A tryptophan sits on the surface of thioredoxin, right beside the pair of cysteines with which this small protein reduces disulfide bonds. Its broad indole ring was the landmark of the site considered here, and the binder facing it was a nanobody, altered one residue at a time. All the structures were modeled, and every verdict on binding was a prediction drawn from them, not a measurement.

The thioredoxin target had this sequence: MVKHINQDEFEKEVLNEEGVVVVDFFATWCGPCKMLAPVLDEVQDEMKNVKIVKIDIDENSDKAYEYGVKNIPTIKIFKNGEEITTNVGFVPKNLLKEMIEKTL

The nanobody started out as: EVQLVESGGGLVQPGGSLTLSCAASGFTLPIAKMAWYRQAPGKKRELVAGILIDGSTTYMDSVKGRFTISRDNAKNSVYLQMNSLRAEDTAVYYCAAASLLGNYYKLYWGQGTLVTVSS

Folding the sequences together gives this model.
């Protein structure tokens, strides 16, 4: 199950985490974000070697703007605390898995 | 070209009122959400109030009962009525809008209008 984090948890949950962390910047009113949510759950269930977290930009707007999030949903992939990939918009499961696998 | 133009900021005494306005232009698709954010010096930017195209609203806890957001969809305008103002409401207030572009929402920002609450 994909964990929701707040901006105070970001350093611990994303930057200080070894390995690959996938971060979904979303909003509760955003249709494409709602379509992406079950995709993230499925990918997390199928790929146990990555960590997937979500952060609500309305409740955590300072962190969203720190990372230049101007569109939602935005997926950012971190590896050992470094941002390495950004994707804007809804993405289907197979493409998301491919994106993540390229970071491994 | 998309523009968000805020107005209505200024200096007001504690307990006073201000109305902020924001006119949106250049949008070719309906604006799903309009919102007001604020940022005080040395503080984080925070969502003050939001309003969806269907009229549903959200407010941060500290402004509930004092601030009212409204929108005029025909004019693509959003308003923030601020009553019972306090010193901690002092900030630059930013108008924001979100419009759907294919499979994502793009977020747009105005330049901000300063509200100062001081005795």
């Amino acid at each position: 199950m994909v964990k929701h984090i707040n901006q105070d948890e970001f350093e611990k949950e994303v930057l200080n985490e070894e390995g690959v962390v996938v971060v979904d910047f979303f909003a509760t009113w955003c249709g494409p974000c709602k379509m992406l949510a079950p995709v993230l759950d499925e990918v997390q269930d199928e790929m146990k070697n990555v960590k997937i977290v979500k952060i609500d930009i309305d409740e955590n707007s300072d962190k969203a703007y720190e990372y230049g999030v101007k569109n939602i949903p935005t997926i950012k992939i971190f590896k050992n605390g470094e941002e390495i990939t950004t994707n804007v918009g809804f993405v289907p499961k197979n493409l998301l898995k491919e994106m993540i696998e390229k970071t491994l | 070209e998309v523009q968000l133009v805020e107005s209505g900021g200024g200096l007001v005494q504690p307990g006073g009122s201000l109305t902020l306005s924001c006119a949106a232009s250049g949008f070719t698709l309906p604006i799903a959400k309009m919102a007001w954010y604020r940022q005080a010096p040395g503080k984080k930017r925070e969502l003050v109030a939001g309003i969806l195209i269907d009229g549903s609203t959200t407010y941060m806890d500290s402004v509930k009962g004092r601030f009212t957001i409204s929108r005029d969809n025909a004019k693509n305008s959003v308003y923030l009525q601020m009553n019972s103002l306090r010193a901690e409401d002092t900030a630059v207030y930013y108008c924001a809008a979100a419009s759907l572009l294919g499979n994502y929402y793009k977020l747009y920002w105005g330049q901000g209008t300063l509200v100062t609450v001081s005795s």

Residue numbers run sequentially along each chain, without an antibody numbering scheme. In the starting model that tryptophan, target Trp29, lay against binder Lys33 from CDR1, Leu52 from CDR2, and Ala98 and Tyr105 from CDR3. The CDR3 loop also formed backbone hydrogen bonds with target Lys70, Ile72 and Phe90. Target Asp58 met binder Lys33, Tyr37 and Leu47, and the nanobody's framework reached on to target Asp8, Ser61, Asp62 and Tyr65.

The first round tried p.Leu107Gln in CDR3, and predicted affinity fell. The leucine had rested against target Lys70 and Ile72 while its backbone bonded to that of Lys70. Glutamine kept the hydrogen bond but lost the packing, which suggested that a polar amide was a poor substitute for a hydrocarbon here. The starting design stayed in place.

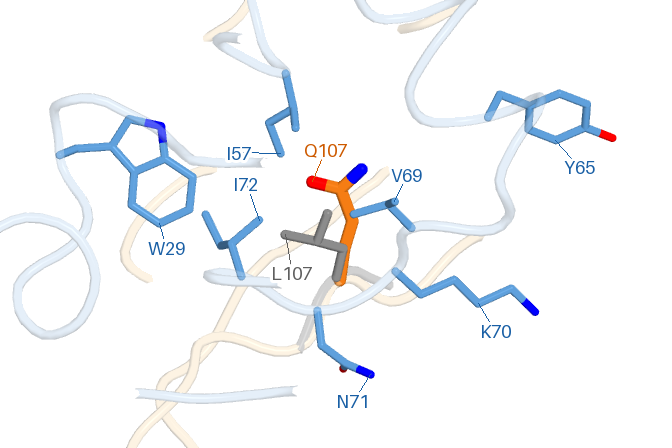
The p.Leu107Gln change near target Lys70 and Ile72, with the old side chain in gray, the new one in orange and target residues in blue. Here and below, any dashes link polar atoms that lie close in one sampled model; the description keeps to bonds found in a majority of the models.

Next came p.Tyr104Ser, also in CDR3, which was favored by the calculation. The tyrosine had leaned on target Asn71 and Val88. Serine exchanged that packing for a hydrogen bond to Asn71, and its binder neighbor Asn103 gained contact with target Phe90. A small polar residue may have let the loop settle more comfortably. This became the best design so far.

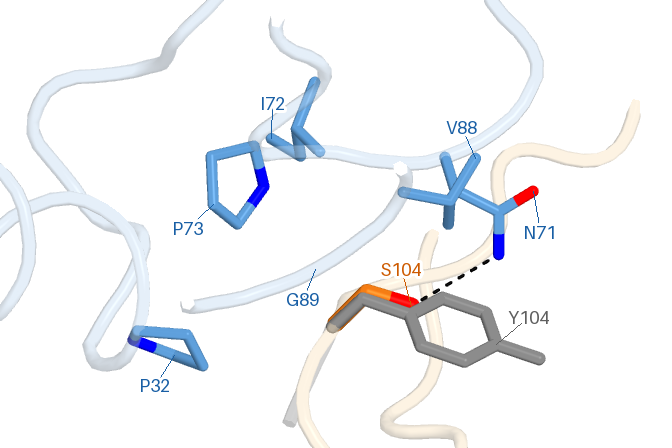
The p.Tyr104Ser change beside target Asn71, Val88 and Gly89.

On that background, p.Lys106Tyr ranked worse. This CDR3 lysine had touched target Asn71, and the tyrosine reached both Asn71 and Lys70. The extra contact evidently did not pay for whatever was given up, perhaps the positive charge or the flexibility of the lysine.

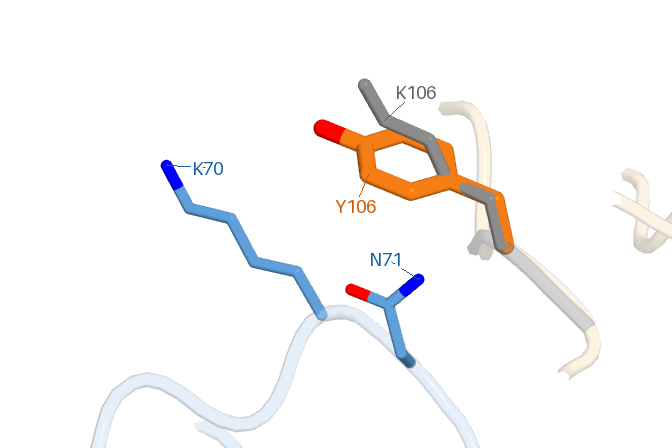
Target Lys70 and Asn71 alongside p.Lys106Tyr.

Round four tested p.Lys106Phe, and predicted affinity was lower. The phenyl ring also lay against target Lys70 and Asn71, while binder Asn103 lost its packing against target Phe90. Since phenylalanine lacks the hydroxyl of tyrosine, that group was unlikely to have been the whole difficulty in the previous round.

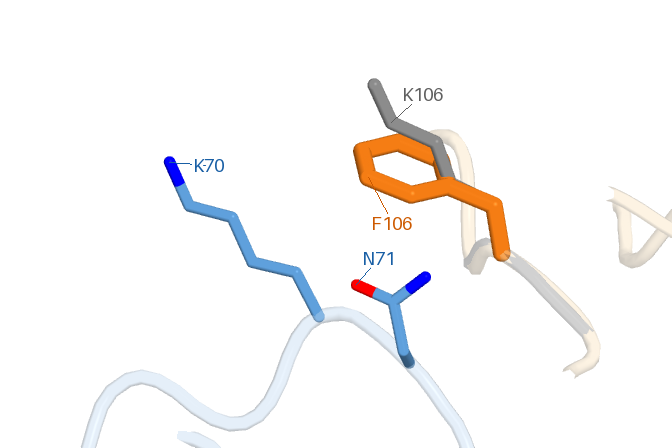
A close view of p.Lys106Phe with target Lys70 and Asn71.

With p.Tyr105Pro, predicted affinity fell sharply. The tyrosine had spanned target Trp29, Cys30, Pro32 and Ile72, and shared a backbone hydrogen bond with Ile72. The proline variant could not be placed reliably on the target, so its contacts were unknown. Proline has no aromatic ring and no backbone NH, and it restricts a loop's shape, so it plausibly disrupted both packing and backbone pairing.

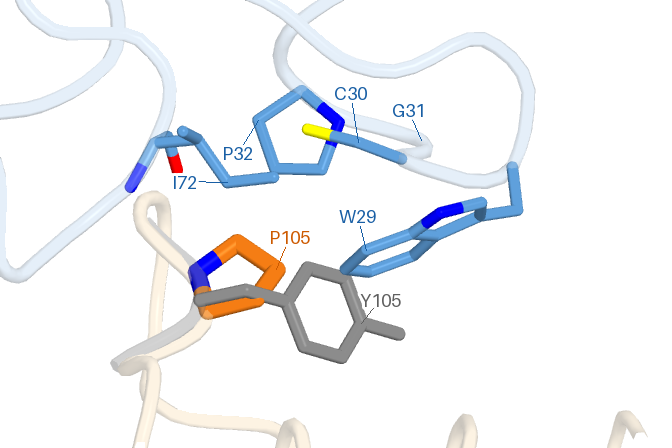
The p.Tyr105Pro change among target Trp29, Cys30, Pro32 and Ile72.

The sixth round, p.Leu107Lys, was predicted to be deleterious. In the best design so far, the leucine nestled against target Ile57, Lys70 and Ile72, whereas lysine retained only the backbone bond to Lys70. Glutamine had behaved the same way, so the likely common cause was the loss of a nonpolar partner for the target's isoleucines.

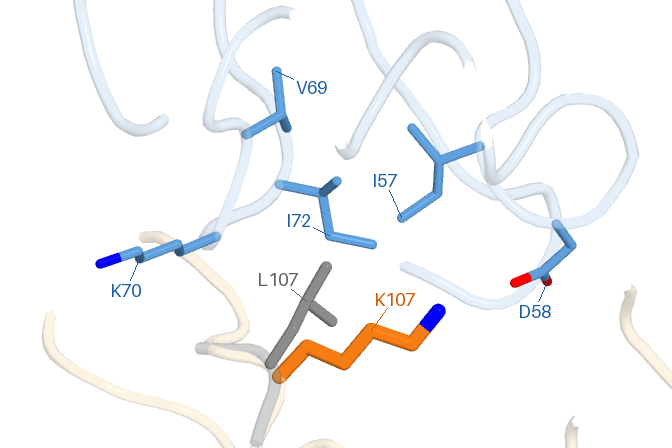
Target Ile57, Lys70 and Ile72 around p.Leu107Lys.

In CDR1, p.Lys33Asn ranked far worse. The lysine had lain along target Trp29 and formed a salt bridge with target Asp58. Asparagine, shorter and uncharged, still touched the tryptophan but made no salt bridge, which pointed to that charge pair as an important part of the interface.

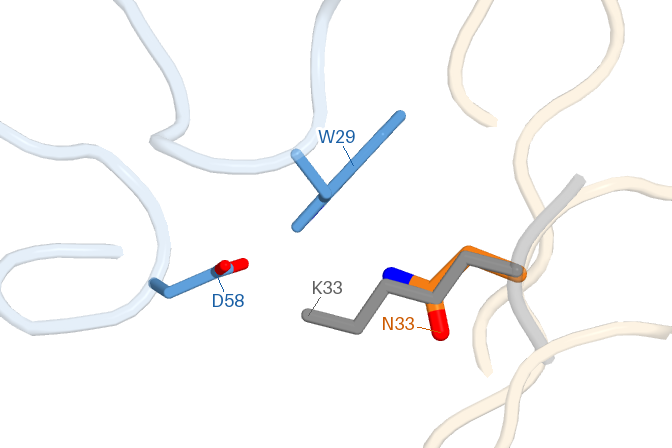
The p.Lys33Asn change with target Trp29 and Asp58.

Round eight brought p.Leu52Tyr in CDR2, which the calculation disfavored. Both side chains contacted target Trp29, but with tyrosine present, binder Leu47 lost its contact with target Asp58. The larger ring may have disturbed the neighboring fit without finding a new partner.

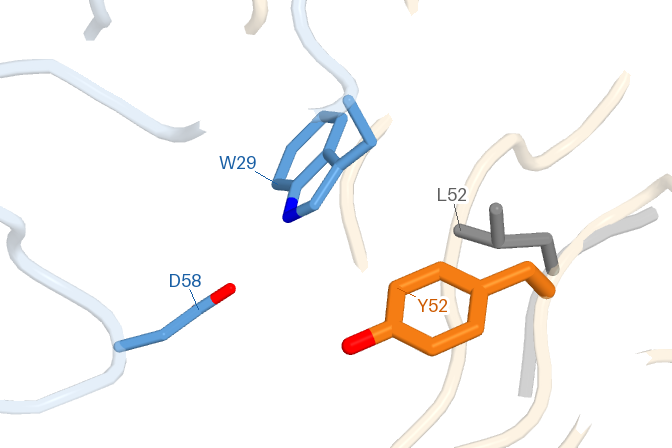
Target Trp29 and Asp58 next to p.Leu52Tyr.

Predicted affinity was much lower after p.Lys33Tyr. The ring packed against target Trp29, as lysine had, but the salt bridge to target Asp58 was gone. A small amide and a large aromatic had now fared alike, making the missing charge a more convincing explanation than size.

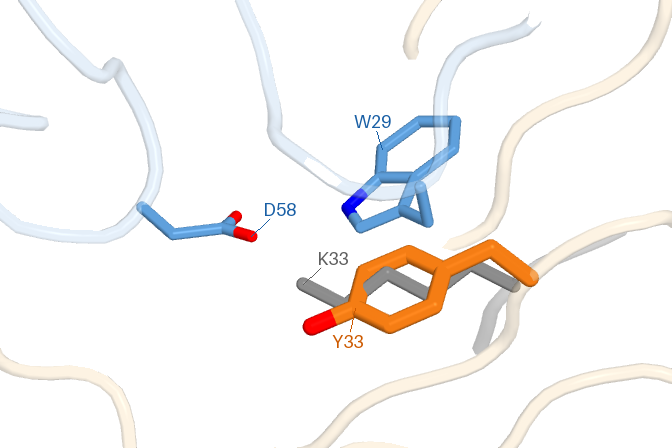
A close view of p.Lys33Tyr with target Trp29 and Asp58.

The tenth round, p.Lys106Trp, was strongly disfavored by the calculation. Tryptophan maintained the contact with target Asn71, but binder Ser104 lost its hydrogen bond to that residue, and binder Asn103 no longer packed against target Phe90. Those were the very interactions that had arrived with the serine, so the bulky indole seemed to unsettle the surrounding loop.

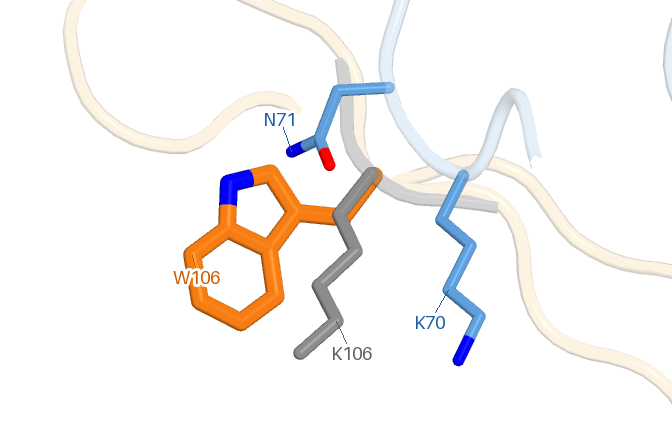
The p.Lys106Trp change beside target Lys70 and Asn71.

Then came p.Ser104Asp, and predicted affinity dropped steeply. Aspartate preserved the hydrogen bond to target Asn71 and added packing against Asn71 and Gly89, so the contacts alone did not explain the result. One possibility was the cost of partly withdrawing a carboxylate from water without a positive partner.

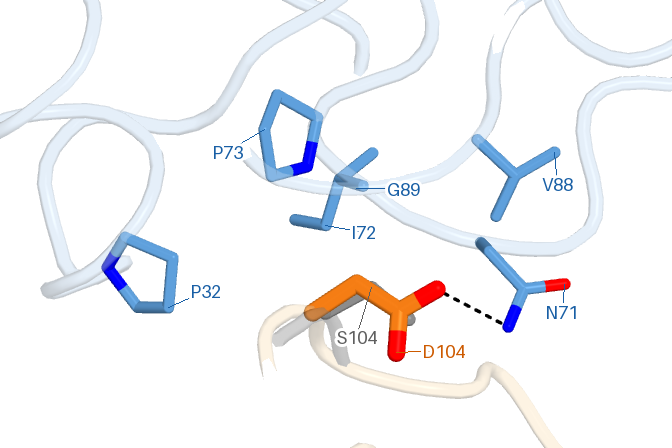
Target Asn71, Val88 and Gly89 around p.Ser104Asp.

In round twelve, p.Lys106Arg was predicted to be neutral. Arginine touched target Asn71 just as lysine had. Set against the aromatic variants, this suggested that the position suited a long, flexible, positively charged side chain. With no clear gain, the lysine was retained.

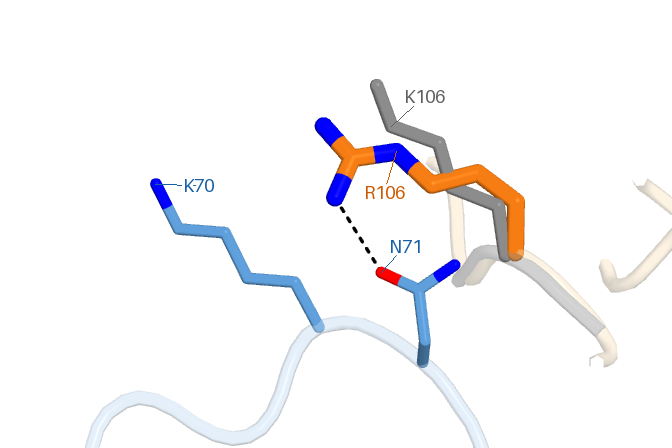
The p.Lys106Arg change near target Lys70 and Asn71.

Near the start of CDR3, p.Ala98Leu ranked worse. Alanine had touched target Trp29, and leucine reached Ile72 as well, but contacts shifted far from the change. Binder Lys44 gained a salt bridge with target Glu66, and binder Leu47 a backbone hydrogen bond to target Ser61. Meanwhile Ser61 lost its packing with binder Tyr37 and its backbone bond with binder Arg45, and binder Asn103 lost its packing with target Phe90. The added bulk may have nudged the whole nanobody out of position.

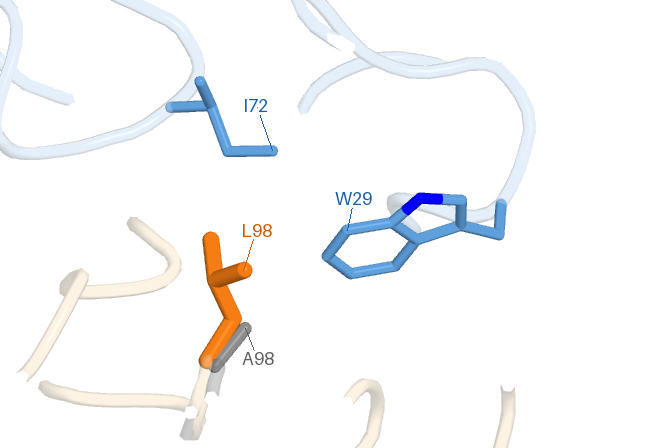
Target Trp29 and Ile72 alongside p.Ala98Leu.

Predicted affinity was essentially unchanged by p.Leu101Trp. This CDR3 leucine only grazed target Asn71, and the much larger tryptophan did no more. The position appeared to lie at the fringe of the interface, and the change was not carried forward.

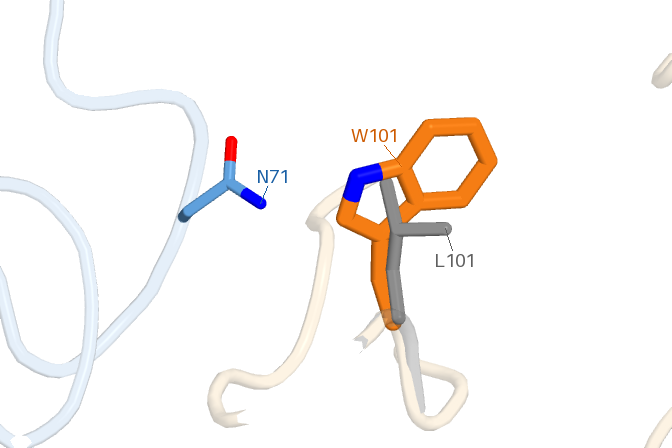
The p.Leu101Trp change with target Asn71.

Round fifteen tried p.Ser104Ile, which was predicted to be deleterious. Isoleucine rested on target Asn71 and Val88, much like the original tyrosine, and gave up the serine's hydrogen bond. Next door, binder Asn103 lost its contact with target Gly89 and its hydrogen bonds to the backbone of target Phe90. A branched, nonpolar side chain probably held this stretch of loop away from the target.

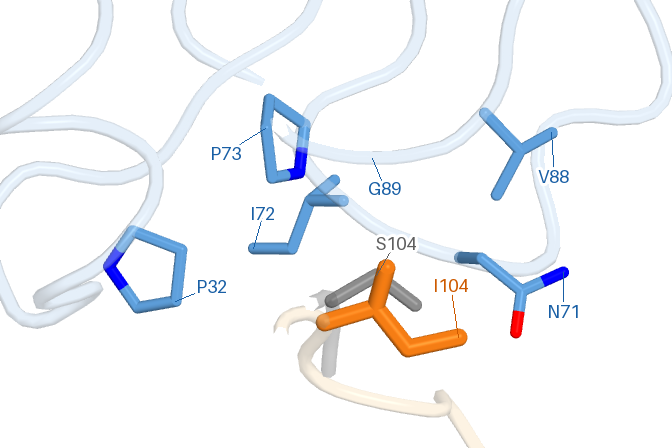
A close view of p.Ser104Ile with target Asn71, Val88 and Gly89.

With p.Lys33Arg, predicted affinity rose. Arginine kept both the packing against target Trp29 and the salt bridge to target Asp58, so no new partner accounted for the gain. Its flat guanidinium group may have paired better with the carboxylate or lain more favorably against the indole. The best design so far now carried p.Lys33Arg/p.Tyr104Ser.

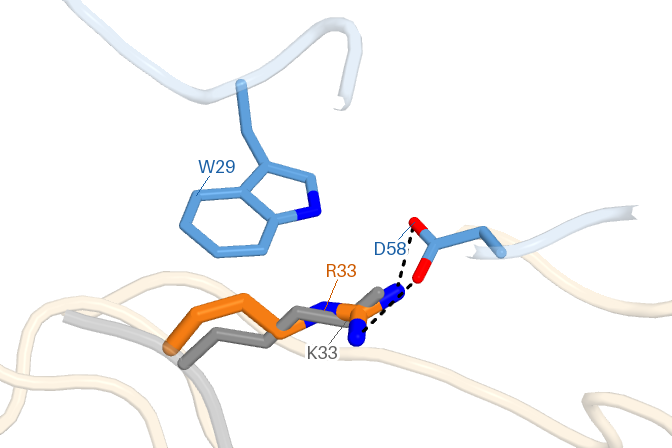
The p.Lys33Arg change beside target Trp29 and Asp58.

Against that design, p.Ala98Thr ranked far worse. Threonine still touched target Trp29, but binder Tyr105 lost its packing against target Pro32 while gaining some against Ile72, and binder Leu107 picked up target Asn71. These shifts did not obviously explain so large a penalty. Still, both replacements for the alanine had rearranged other contacts, suggesting that there was little room beyond a methyl group.

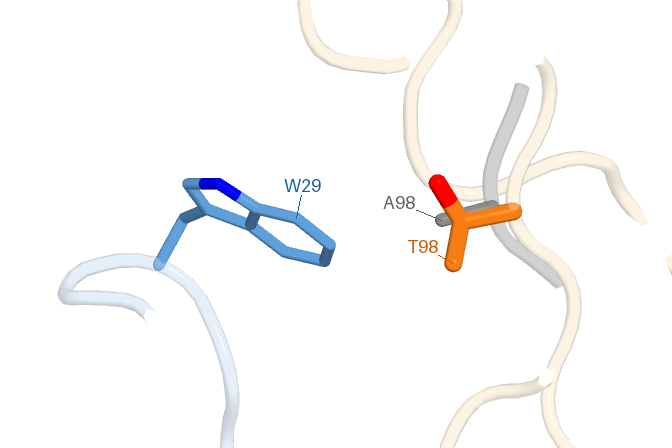
Target Trp29 next to p.Ala98Thr.

Round eighteen made the change p.Ala32Tyr in CDR1, which was predicted to be beneficial. The alanine had made no lasting contact with the target, whereas tyrosine reached target Trp29, and binder Arg45 also gained packing against target Ser61. The new ring probably helped by covering more of the indole from a previously unused position. This change was kept.

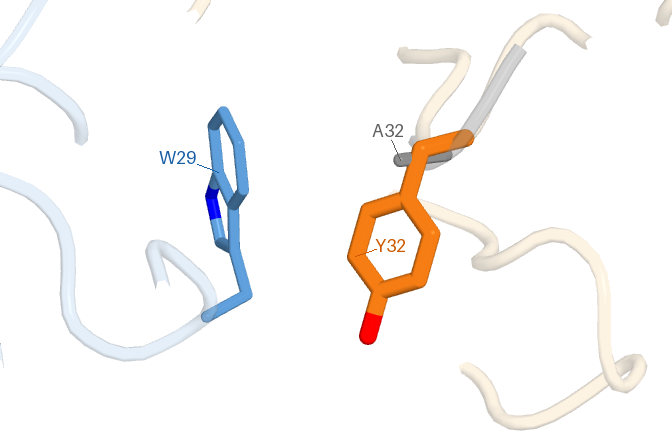
The p.Ala32Tyr change with target Trp29.

The best design overall was therefore p.Ala32Tyr/p.Lys33Arg/p.Tyr104Ser. It ranked far better than the starting nanobody, and its interface was modeled with confidence.

Its sequence was: EVQLVESGGGLVQPGGSLTLSCAASGFTLPIYRMAWYRQAPGKKRELVAGILIDGSTTYMDSVKGRFTISRDNAKNSVYLQMNSLRAEDTAVYYCAAASLLGNSYKLYWGQGTLVTVSS

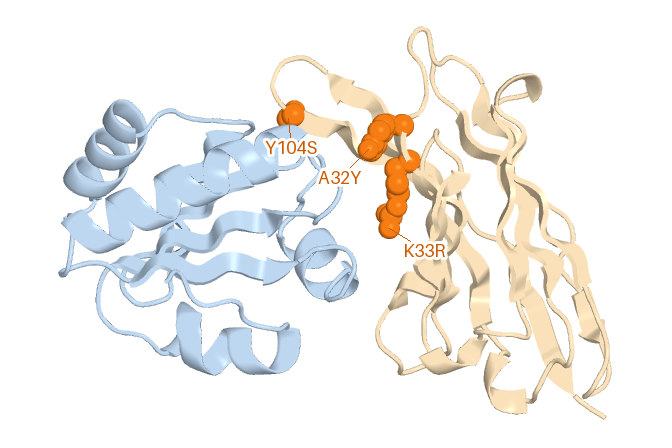
The whole final complex, with thioredoxin in pale blue, the nanobody in pale orange and the side chains that differ from the start as orange spheres.

So what did this target want from a binder? Around target Trp29, the predictions favored tyrosines at binder positions 32 and 105, leucine at 52 and a small alanine at 98. At binder position 33 they favored a positive side chain that could lie on the tryptophan while pairing with target Asp58, with arginine ahead of lysine.

Along CDR3, they favored a small, uncharged hydrogen-bonding serine at 104 facing target Asn71, lysine or arginine at 106, and a nonpolar leucine at 107 against target Ile57 and Ile72. The backbones of binder Asn103, Tyr105 and Leu107 paired with target Phe90, Ile72 and Lys70, respectively. Framework residues Tyr37, Lys44, Arg45 and Leu47 completed the interface, although they were never varied.

On the binder, the predictions argued against removing the charge at 33, enlarging 98, or placing tyrosine at 52, a bulky or acidic residue at 104, proline at 105, an aromatic ring at 106 or a polar residue at 107. Several changes touched more of the target and still ranked worse, so the predictions favored added contact only where the existing fit appeared to have room for it.